# Fitting an antibody to a DUF4143 domain

How can an antibody grip a surface where acidic and basic side chains sit among aromatic rings and exposed loop backbone? Charged groups need partners, buried polar atoms need hydrogen bonds, and the nonpolar patches between them need a close fit. The target posing this problem is a DUF4143 domain-containing protein from Gammaproteobacteria.

Target: MSISRQTVDQYLYEFDQSYQVTYVNYSRANELTDAQLLLTLERGCERKTFAFSQPHFSDVDKNLIASHGLYIAAIKSSPLAPNRVEVGDIEGGFSYFSAKNVKNITPTA

Starting antibody Fv: VH: EVQLVQSGAEVKKPGSSVKVSCKASGYSVNKYFIHWVRQAPGQGLEWIGYIYRRNGKTKYAQKFQGRVTLTSDKSTSTAYMELSSLRSEDTAVYYCARFGPRYKKKNVWGQGTTVTVSS VL: DIQMTQSPSSLSASVGDRVTITCRASEHIDYEVSWYQQKPGKVPKLLIYNADNLQEGVPSRFSGSGSGTDFTLTISSLQPEDVATYYCQHIDENGSTFGQGTRLEIK

In silico complex, binder last:
Amino acid sequence: MSISRQTVDQYLYEFDQSYQVTYVNYSRANELTDAQLLLTLERGCERKTFAFSQPHFSDVDKNLIASHGLYIAAIKSSPLAPNRVEVGDIEGGFSYFSAKNVKNITPTA
Amino acid sequence: EVQLVQSGAEVKKPGSSVKVSCKASGYSVNKYFIHWVRQAPGQGLEWIGYIYRRNGKTKYAQKFQGRVTLTSDKSTSTAYMELSSLRSEDTAVYYCARFGPRYKKKNVWGQGTTVTVSS
Amino acid sequence: DIQMTQSPSSLSASVGDRVTITCRASEHIDYEVSWYQQKPGKVPKLLIYNADNLQEGVPSRFSGSGSGTDFTLTISSLQPEDVATYYCQHIDENGSTFGQGTRLEIK
Repeated sequence: MSISRQTVDQYLYEFDQSYQVTYVNYSRANELTDAQLLLTLERGCERKTFAFSQPHFSDVDKNLIASHGLYIAAIKSSPLAPNRVEVGDIEGGFSYFSAKNVKNITPTA
Repeated sequence: EVQLVQSGAEVKKPGSSVKVSCKASGYSVNKYFIHWVRQAPGQGLEWIGYIYRRNGKTKYAQKFQGRVTLTSDKSTSTAYMELSSLRSEDTAVYYCARFGPRYKKKNVWGQGTTVTVSS
Repeated sequence: DIQMTQSPSSLSASVGDRVTITCRASEHIDYEVSWYQQKPGKVPKLLIYNADNLQEGVPSRFSGSGSGTDFTLTISSLQPEDVATYYCQHIDENGSTFGQGTRLEIK
């Protein structure tokens, strides 16, 4: 276990315990598109959906459904770990997964 | 807010075992790593191991492998540390703790449980 | 297990001095280092996380730096209330290690 671990550079989004993950969809990579993870968080009438490219899941806990309180963070540069974002549990302080990038794709009215 | 409350002081003889409890309260307690750390009188902090309460995964410091067992009871929100084959050098204050080095929340420490091992 | 080696083991300095405590990891751990202050009879208090992030409520005279294997805690101007033992800590999904501690005293 000598592989570098990436460290948070900046928190892009912080969703406290009032937000819950309500939707998770994983699409495998193919010849034309990267693997993608869609993640929806809700609080009352608020809904936010994010698309993550090339997700890499943690070995500790992969269960995102019904999770409360997440952060999305930019990760400090590391030559051994090319992923640039991390999604983790605010209360537990651990990473669920990292990804190459994130896009807010919440539909607008 | 997470709070950790530990069981009371123990006096033990060499060769016996001790089991310390750590009751957690607050939101999402099942998603915490509960770490165990001890500190002998006048000595430094020594990490013993953790349990991830959601799935029961454990890790132990090599020094304690084979003598320590970490468990949890989700119905009571309580984690346990059992240390066997006690020796006088196991005399210490034993803490349970929640650490958050990847997120900016404060650490939470139990109040400590003094374990005294003497003939 | 990752080893964290602190130096010095003890240190005496005068009020107003710049104090530097170092910690070396036995392997590359990127920025996953925390620094703690512990006073007698108290649980450790978090000062610095992720090598250089100051914890809320900690005086700005405390700072952290380093990456990879070599990490430093600095107190820019020592105050009487800074008398304590200081620990570095590494923590990841495989476990944790504390440094052996640095006792800091006022001359």

Numbering runs sequentially along each chain, with binder residues marked VH or VL. All structures and binding outcomes here are computational estimates, and none has been measured. Each mutant is made from, and compared with, the best design so far, called the incumbent.

## 1. CDR-H1 and CDR-H3

Q: What do VH Y27K, Y32N and R102E do together?

A: The predicted effect is negative, and the mutant cannot be placed confidently. In the incumbent, VH Y27 grazes target E91 and VH Y32 hydrogen-bonds to it. VH R102 forms a salt bridge with target E86 and hydrogen bonds with Q6 and Y11. Glutamate there could repel E86, though the three changes cannot be separated.

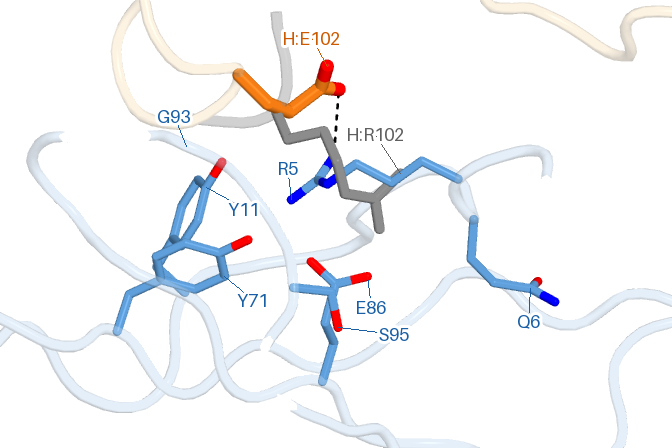
VH R102E near target R5, Q6, Y11 and E86, with the old side chain gray, the new one orange and target residues blue. These views use one predicted model apiece and draw its polar contacts as dashes; some don't hold up in repeat predictions, and the text doesn't count them.

## 2. CDR-H3 and CDR-L2

Q: How does VH R102G with VL D52Y fare?

A: Predicted affinity is lower, again without a reliable pose. Glycine cannot make the arginine's salt bridge to target E86, nor tyrosine the aspartate's to target K76. Either loss could matter.

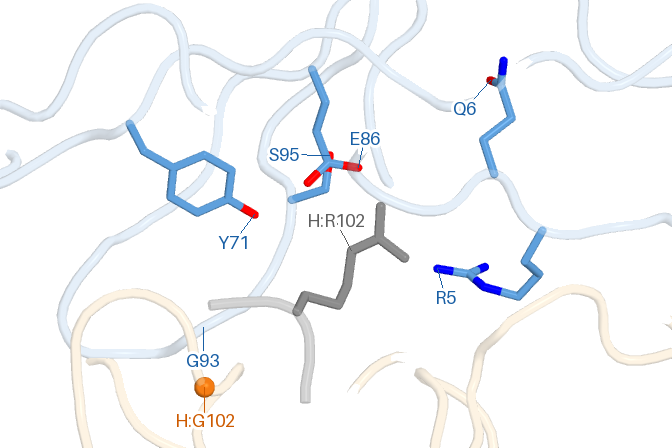
VH R102G, laid onto the earlier pose, near target Q6, Y71 and E86.

## 3. CDR-H3

Q: What follows from VH G100N alone?

A: Predicted affinity is higher, and this mutant becomes the incumbent. Glycine makes no steady contact, whereas asparagine hydrogen-bonds to the backbone of target E91 and rests against G93. VH R102 also settles against G93. A small side chain may both fill space and steady the loop.

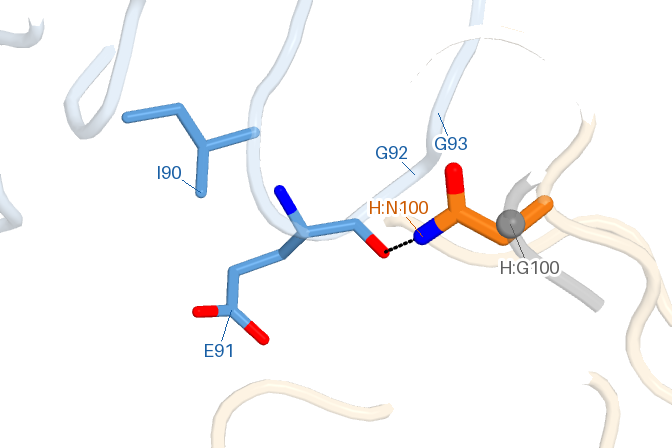
VH G100N beside target I90, E91, G92 and G93.

## 4. CDR-H3 and CDR-L2

Q: What about VH Y103H and K104E with VL N53G?

A: Their predicted effect is negative. Histidine keeps the tyrosine's contacts with target Y11, E14, Y71 and I90, and VL N53 had little contact to lose. VH K104E, however, removes a salt bridge to target E14 and packing on Y11. Reversing a charge near an acid is the likeliest cause, although it is not isolated.

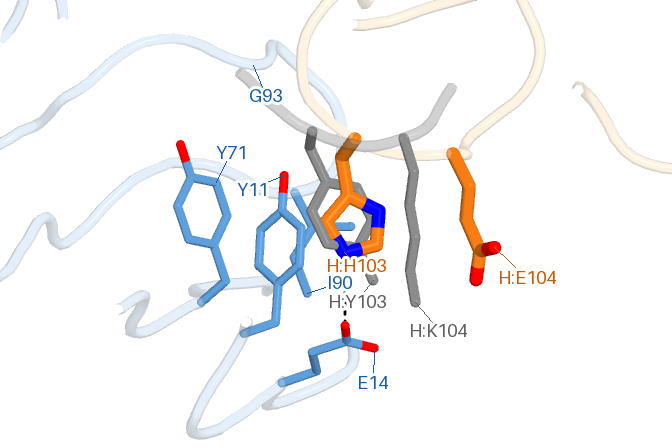
VH Y103H and K104E near target Y11, E14, Y71 and I90.

## 5. CDR-H3 and CDR-L2

Q: Do VH R98V and VL A51Q make a difference?

A: The predicted effect is neutral, so the incumbent stays. Valine loses the arginine's hydrogen bond to the backbone of target E91, and glutamine loses the alanine's faint touch on target T7. Gains elsewhere, including a salt bridge from VH K57 to target D59, may compensate.

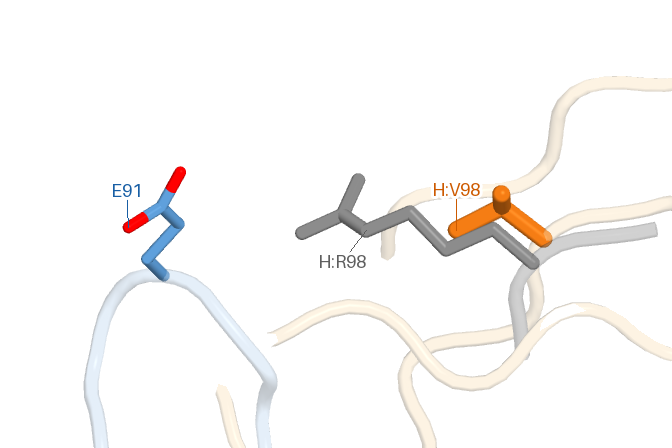
VH R98V beside target E91.

## 6. CDR-L1

Q: What happens with VL Y31E and E32Q?

A: The predicted effect is positive, and both changes are carried forward. The tyrosine lay against target R5 and Q6; glutamate instead hydrogen-bonds to T7 and pairs with K76. VL Q32 packs against target R5, which the old glutamate only brushed, and VL E27 gains a salt bridge to R5. The pair appears to suit this basic, polar patch.

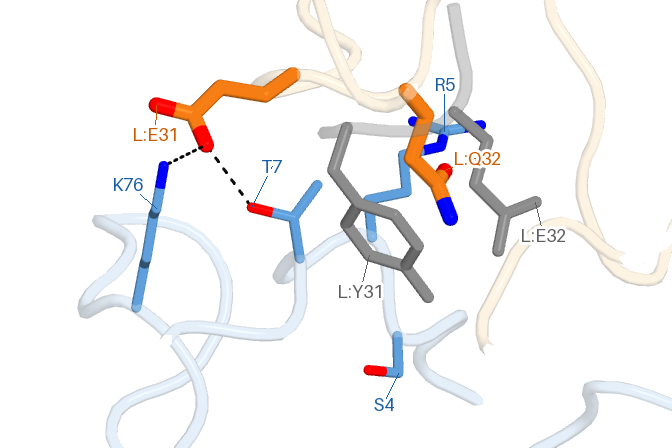
VL Y31E and E32Q near target R5, T7 and K76, with the old binder laid onto the new pose.

## 7. CDR-H1 and CDR-L2

Q: How do VH S28T, VH F33Y and VL N53K combine?

A: They give lower predicted affinity. VH T28 grazes target E91, VH Y33 still covers target V60 and F94, and VL K53 gains a hydrogen bond to the backbone of target V8. These contacts do not explain the decline, but losses elsewhere might, including the backbone bond between VH K31 and target G92.

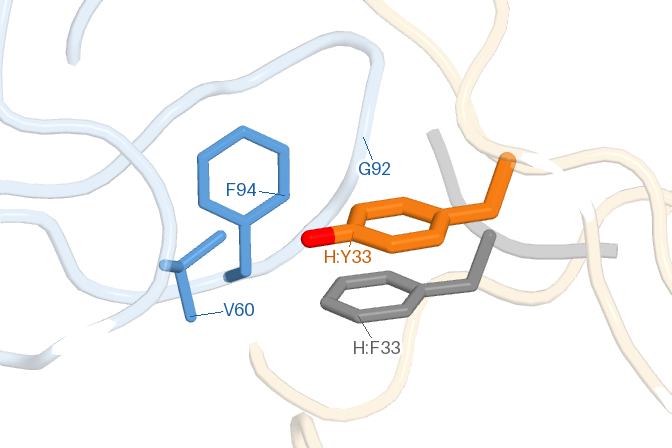
VH F33Y near target V60, G92 and F94.

## 8. CDR-H1, CDR-L1 and CDR-L3

Q: What comes of VH Y32P with VL D30S and N94K?

A: Predicted affinity comes out lower. Serine gives up the aspartate's packing on target R5 and hydrogen bond to S78, while lysine loses a marginal touch on target I3. Proline packs on target G92, yet neighbouring VH K31 loses its backbone bond there, perhaps because proline reshapes the loop.

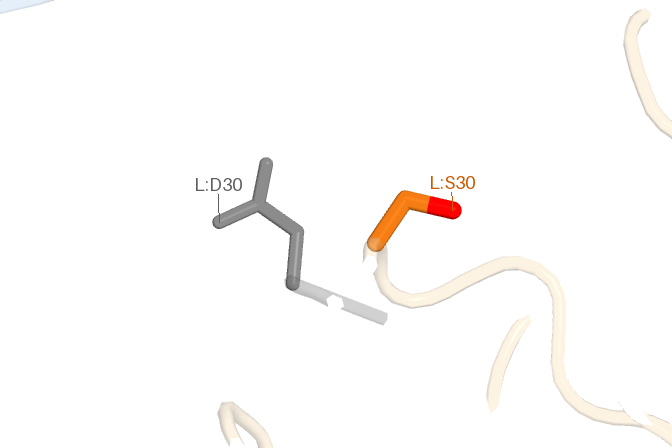
VL D30S, with the old binder laid onto the new pose and no target residue close enough to draw.

## 9. CDR-H2, CDR-H3 and CDR-L1

Q: What results from VH N55M, VH R102L and VL Q32I?

A: The predicted effect is strongly negative, with no trustworthy pose. All three replace polar groups with hydrophobic ones. In the incumbent, VH N55 bonds to the backbone of target V60, VH R102 pairs with target E86, and VL Q32 lies against target R5. Nonpolar side chains probably leave such partners unsatisfied.

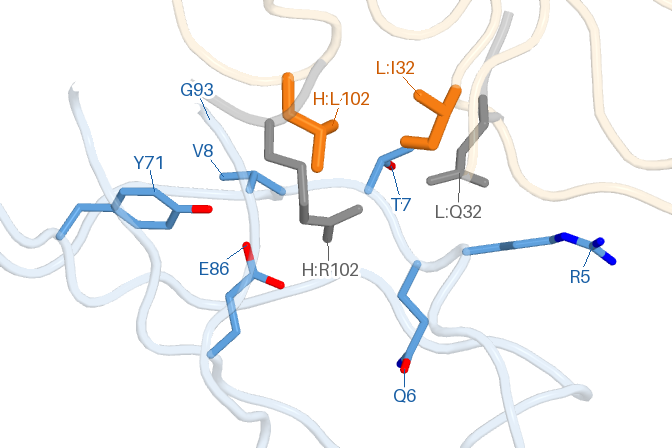
VH R102L and VL Q32I, laid onto the earlier pose, near target R5, Q6, T7 and E86.

## 10. CDR-H1 and CDR-L1

Q: How does VH F33Y fare alongside VL E31Y?

A: Predicted affinity is much lower. VL Y31 returns to target R5 and Q6, giving up the glutamate's bonds to T7 and K76. VH Y33 keeps target V60 but loses F94. Either change could be responsible.

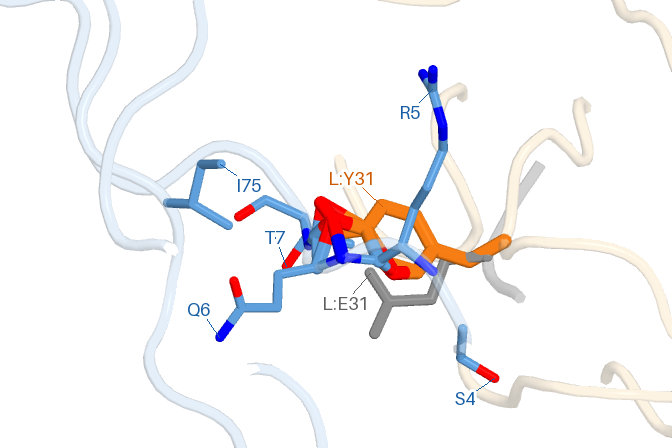
VL E31Y near target R5, Q6 and T7, with the old binder laid onto the new pose.

## 11. CDR-H1

Q: And VH F33Y by itself?

A: This single change has a large negative predicted effect. The pose shifts, and the ring keeps target F94 but loses V60. Hydrogen bonds from VH K31 to target G92 and VH N55 to target V60 also disappear. The added hydroxyl apparently fits this nonpolar patch poorly, and may have contributed to both earlier declines involving it.

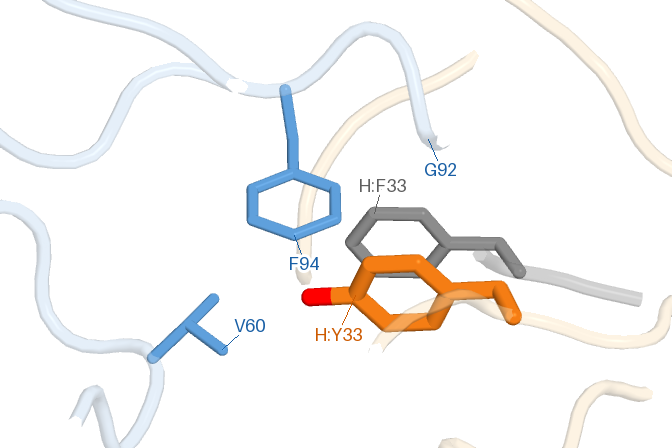
VH F33Y beside target V60, G92 and F94.

## 12. CDR-H3

Q: What does VH F99S do?

A: It lowers predicted affinity. Phenylalanine only skims target G92, and serine makes no steady contact. Because VH R102 also loses its packing on target G93 and F94, the ring may support the loop's shape.

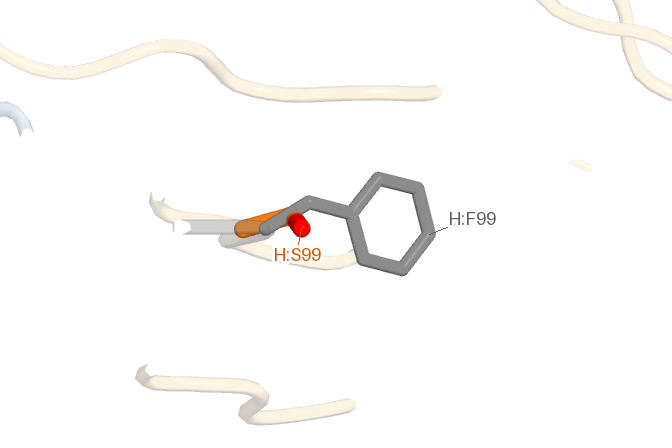
VH F99S, with no target residue near enough to draw.

## 13. CDR-H3, CDR-L1 and CDR-L3

Q: What is the effect of VH K105R with VL D30V and E93K?

A: The predicted effect is strongly negative. VH R105 gains packing on target I90 and a salt bridge to E91, and VL K93 adds target D59 to its V60 contact. VL V30, however, trades target R5 and S78 for I3, and VH K31 loses its bond to target G92. Removing two acids near the basic R5 may outweigh the gains.

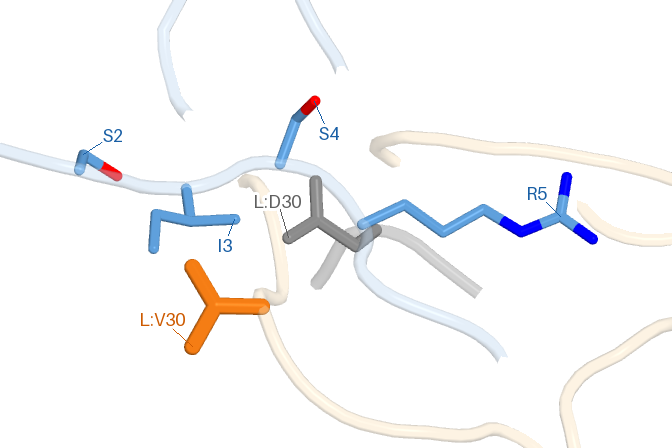
VL D30V near target S2, I3, S4 and R5, with the old binder laid onto the new pose.

## 14. CDR-H2 and CDR-H3

Q: What happens with VH N55K, R102S and Y103R?

A: Predicted affinity is far lower, and the pose is uncertain. Besides replacing the asparagine bonded to target V60, this removes the arginine that reaches target E86 and the ring lying among target Y11, Y71 and I90. An arginine one position along apparently cannot make up for these losses.

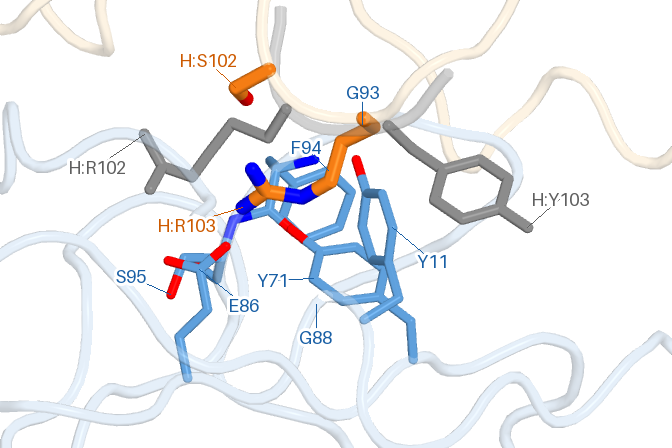
VH R102S and Y103R, laid onto the earlier pose, near target Y11, Y71, E86 and F94.

## 15. CDR-H1 and CDR-H3

Q: What do VH S28T, P101V and K104P produce?

A: Predicted affinity is higher, making this the incumbent. VH position 28 stays out of contact, and valine grazes target G93 as proline did. VH P104 only brushes target Y11 and gives up the salt bridge to E14, but VH K105 takes that bridge over. Moving the proline may favor a useful loop shape, though no change is tested alone.

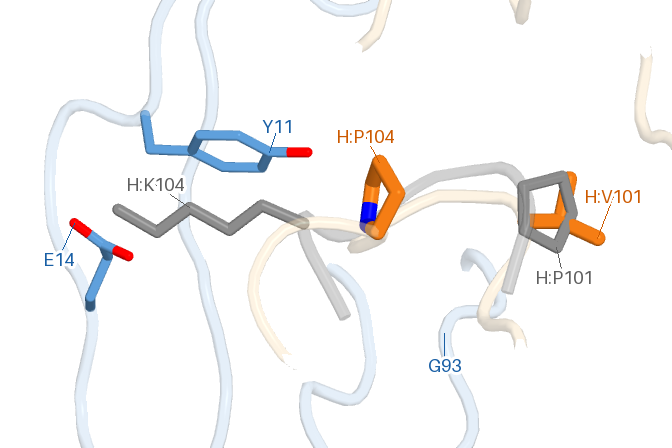
VH P101V and K104P near target Y11, E14 and G93.

## 16. CDR-H3, CDR-L1 and CDR-L2

Q: How does VH N100A fare with VL V33L and N53T?

A: The predicted effect is positive, and all three are kept. Alanine loses the asparagine's hydrogen bonds to the backbone of target I90 and E91, touching that loop only lightly. Neither new VL residue makes steady contact. These local contacts do not explain the gain, but VH F33 now packs on both target V60 and F94, suggesting better overall seating.

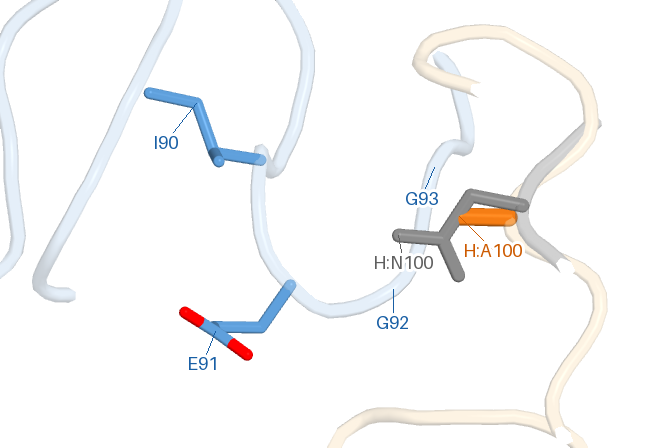
VH N100A beside target I90, E91, G92 and G93.

## What does this target want?

Mutant 16 is the best design, with a confidently modelled interface and far higher predicted affinity than the start. It carries VH S28T, G100A, P101V and K104P, and VL Y31E, E32Q, V33L and N53T.

Final design: VH: EVQLVQSGAEVKKPGSSVKVSCKASGYTVNKYFIHWVRQAPGQGLEWIGYIYRRNGKTKYAQKFQGRVTLTSDKSTSTAYMELSSLRSEDTAVYYCARFAVRYPKKNVWGQGTTVTVSS VL: DIQMTQSPSSLSASVGDRVTITCRASEHIDEQLSWYQQKPGKVPKLLIYNADTLQEGVPSRFSGSGSGTDFTLTISSLQPEDVATYYCQHIDENGSTFGQGTRLEIK

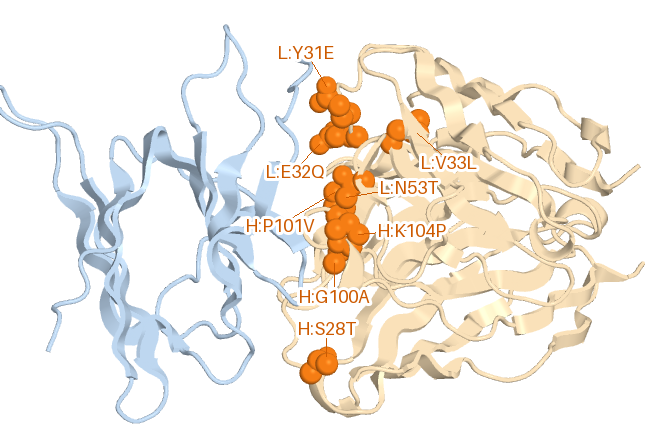
The whole final complex, with the target pale blue, the binder pale orange and side chains that differ from the start as orange spheres.

The predictions favor arginine at VH 102, reaching target E86 and the Q6 backbone. Every mutant replacing it lacks a confident pose, although each carries other changes too. Beside it, an aromatic at VH 103 covers target Y11, Y71 and I90 and hydrogen-bonds to E14. Phenylalanine is favored at VH 33, against target V60 and F94, and at VH 99, probably as loop support. VH 100 suits a small side chain, asparagine or alanine, while VH K31 and V101 bond backbone to backbone with target G92 and G93.

Around this core, the models favor complementary charge. VH R54 meets target D61, VH K105 meets E14, and VH R98 and K106 meet E91. Acidic or polar residues at VL 30 to 32 and VL 52 suit target R5, T7 and K76.

The predictions argue most clearly against tyrosine at VH 33 and serine at VH 99. More tentatively, they disfavor replacing VH R102, placing an acid near target E14, or removing the VL acids near target R5.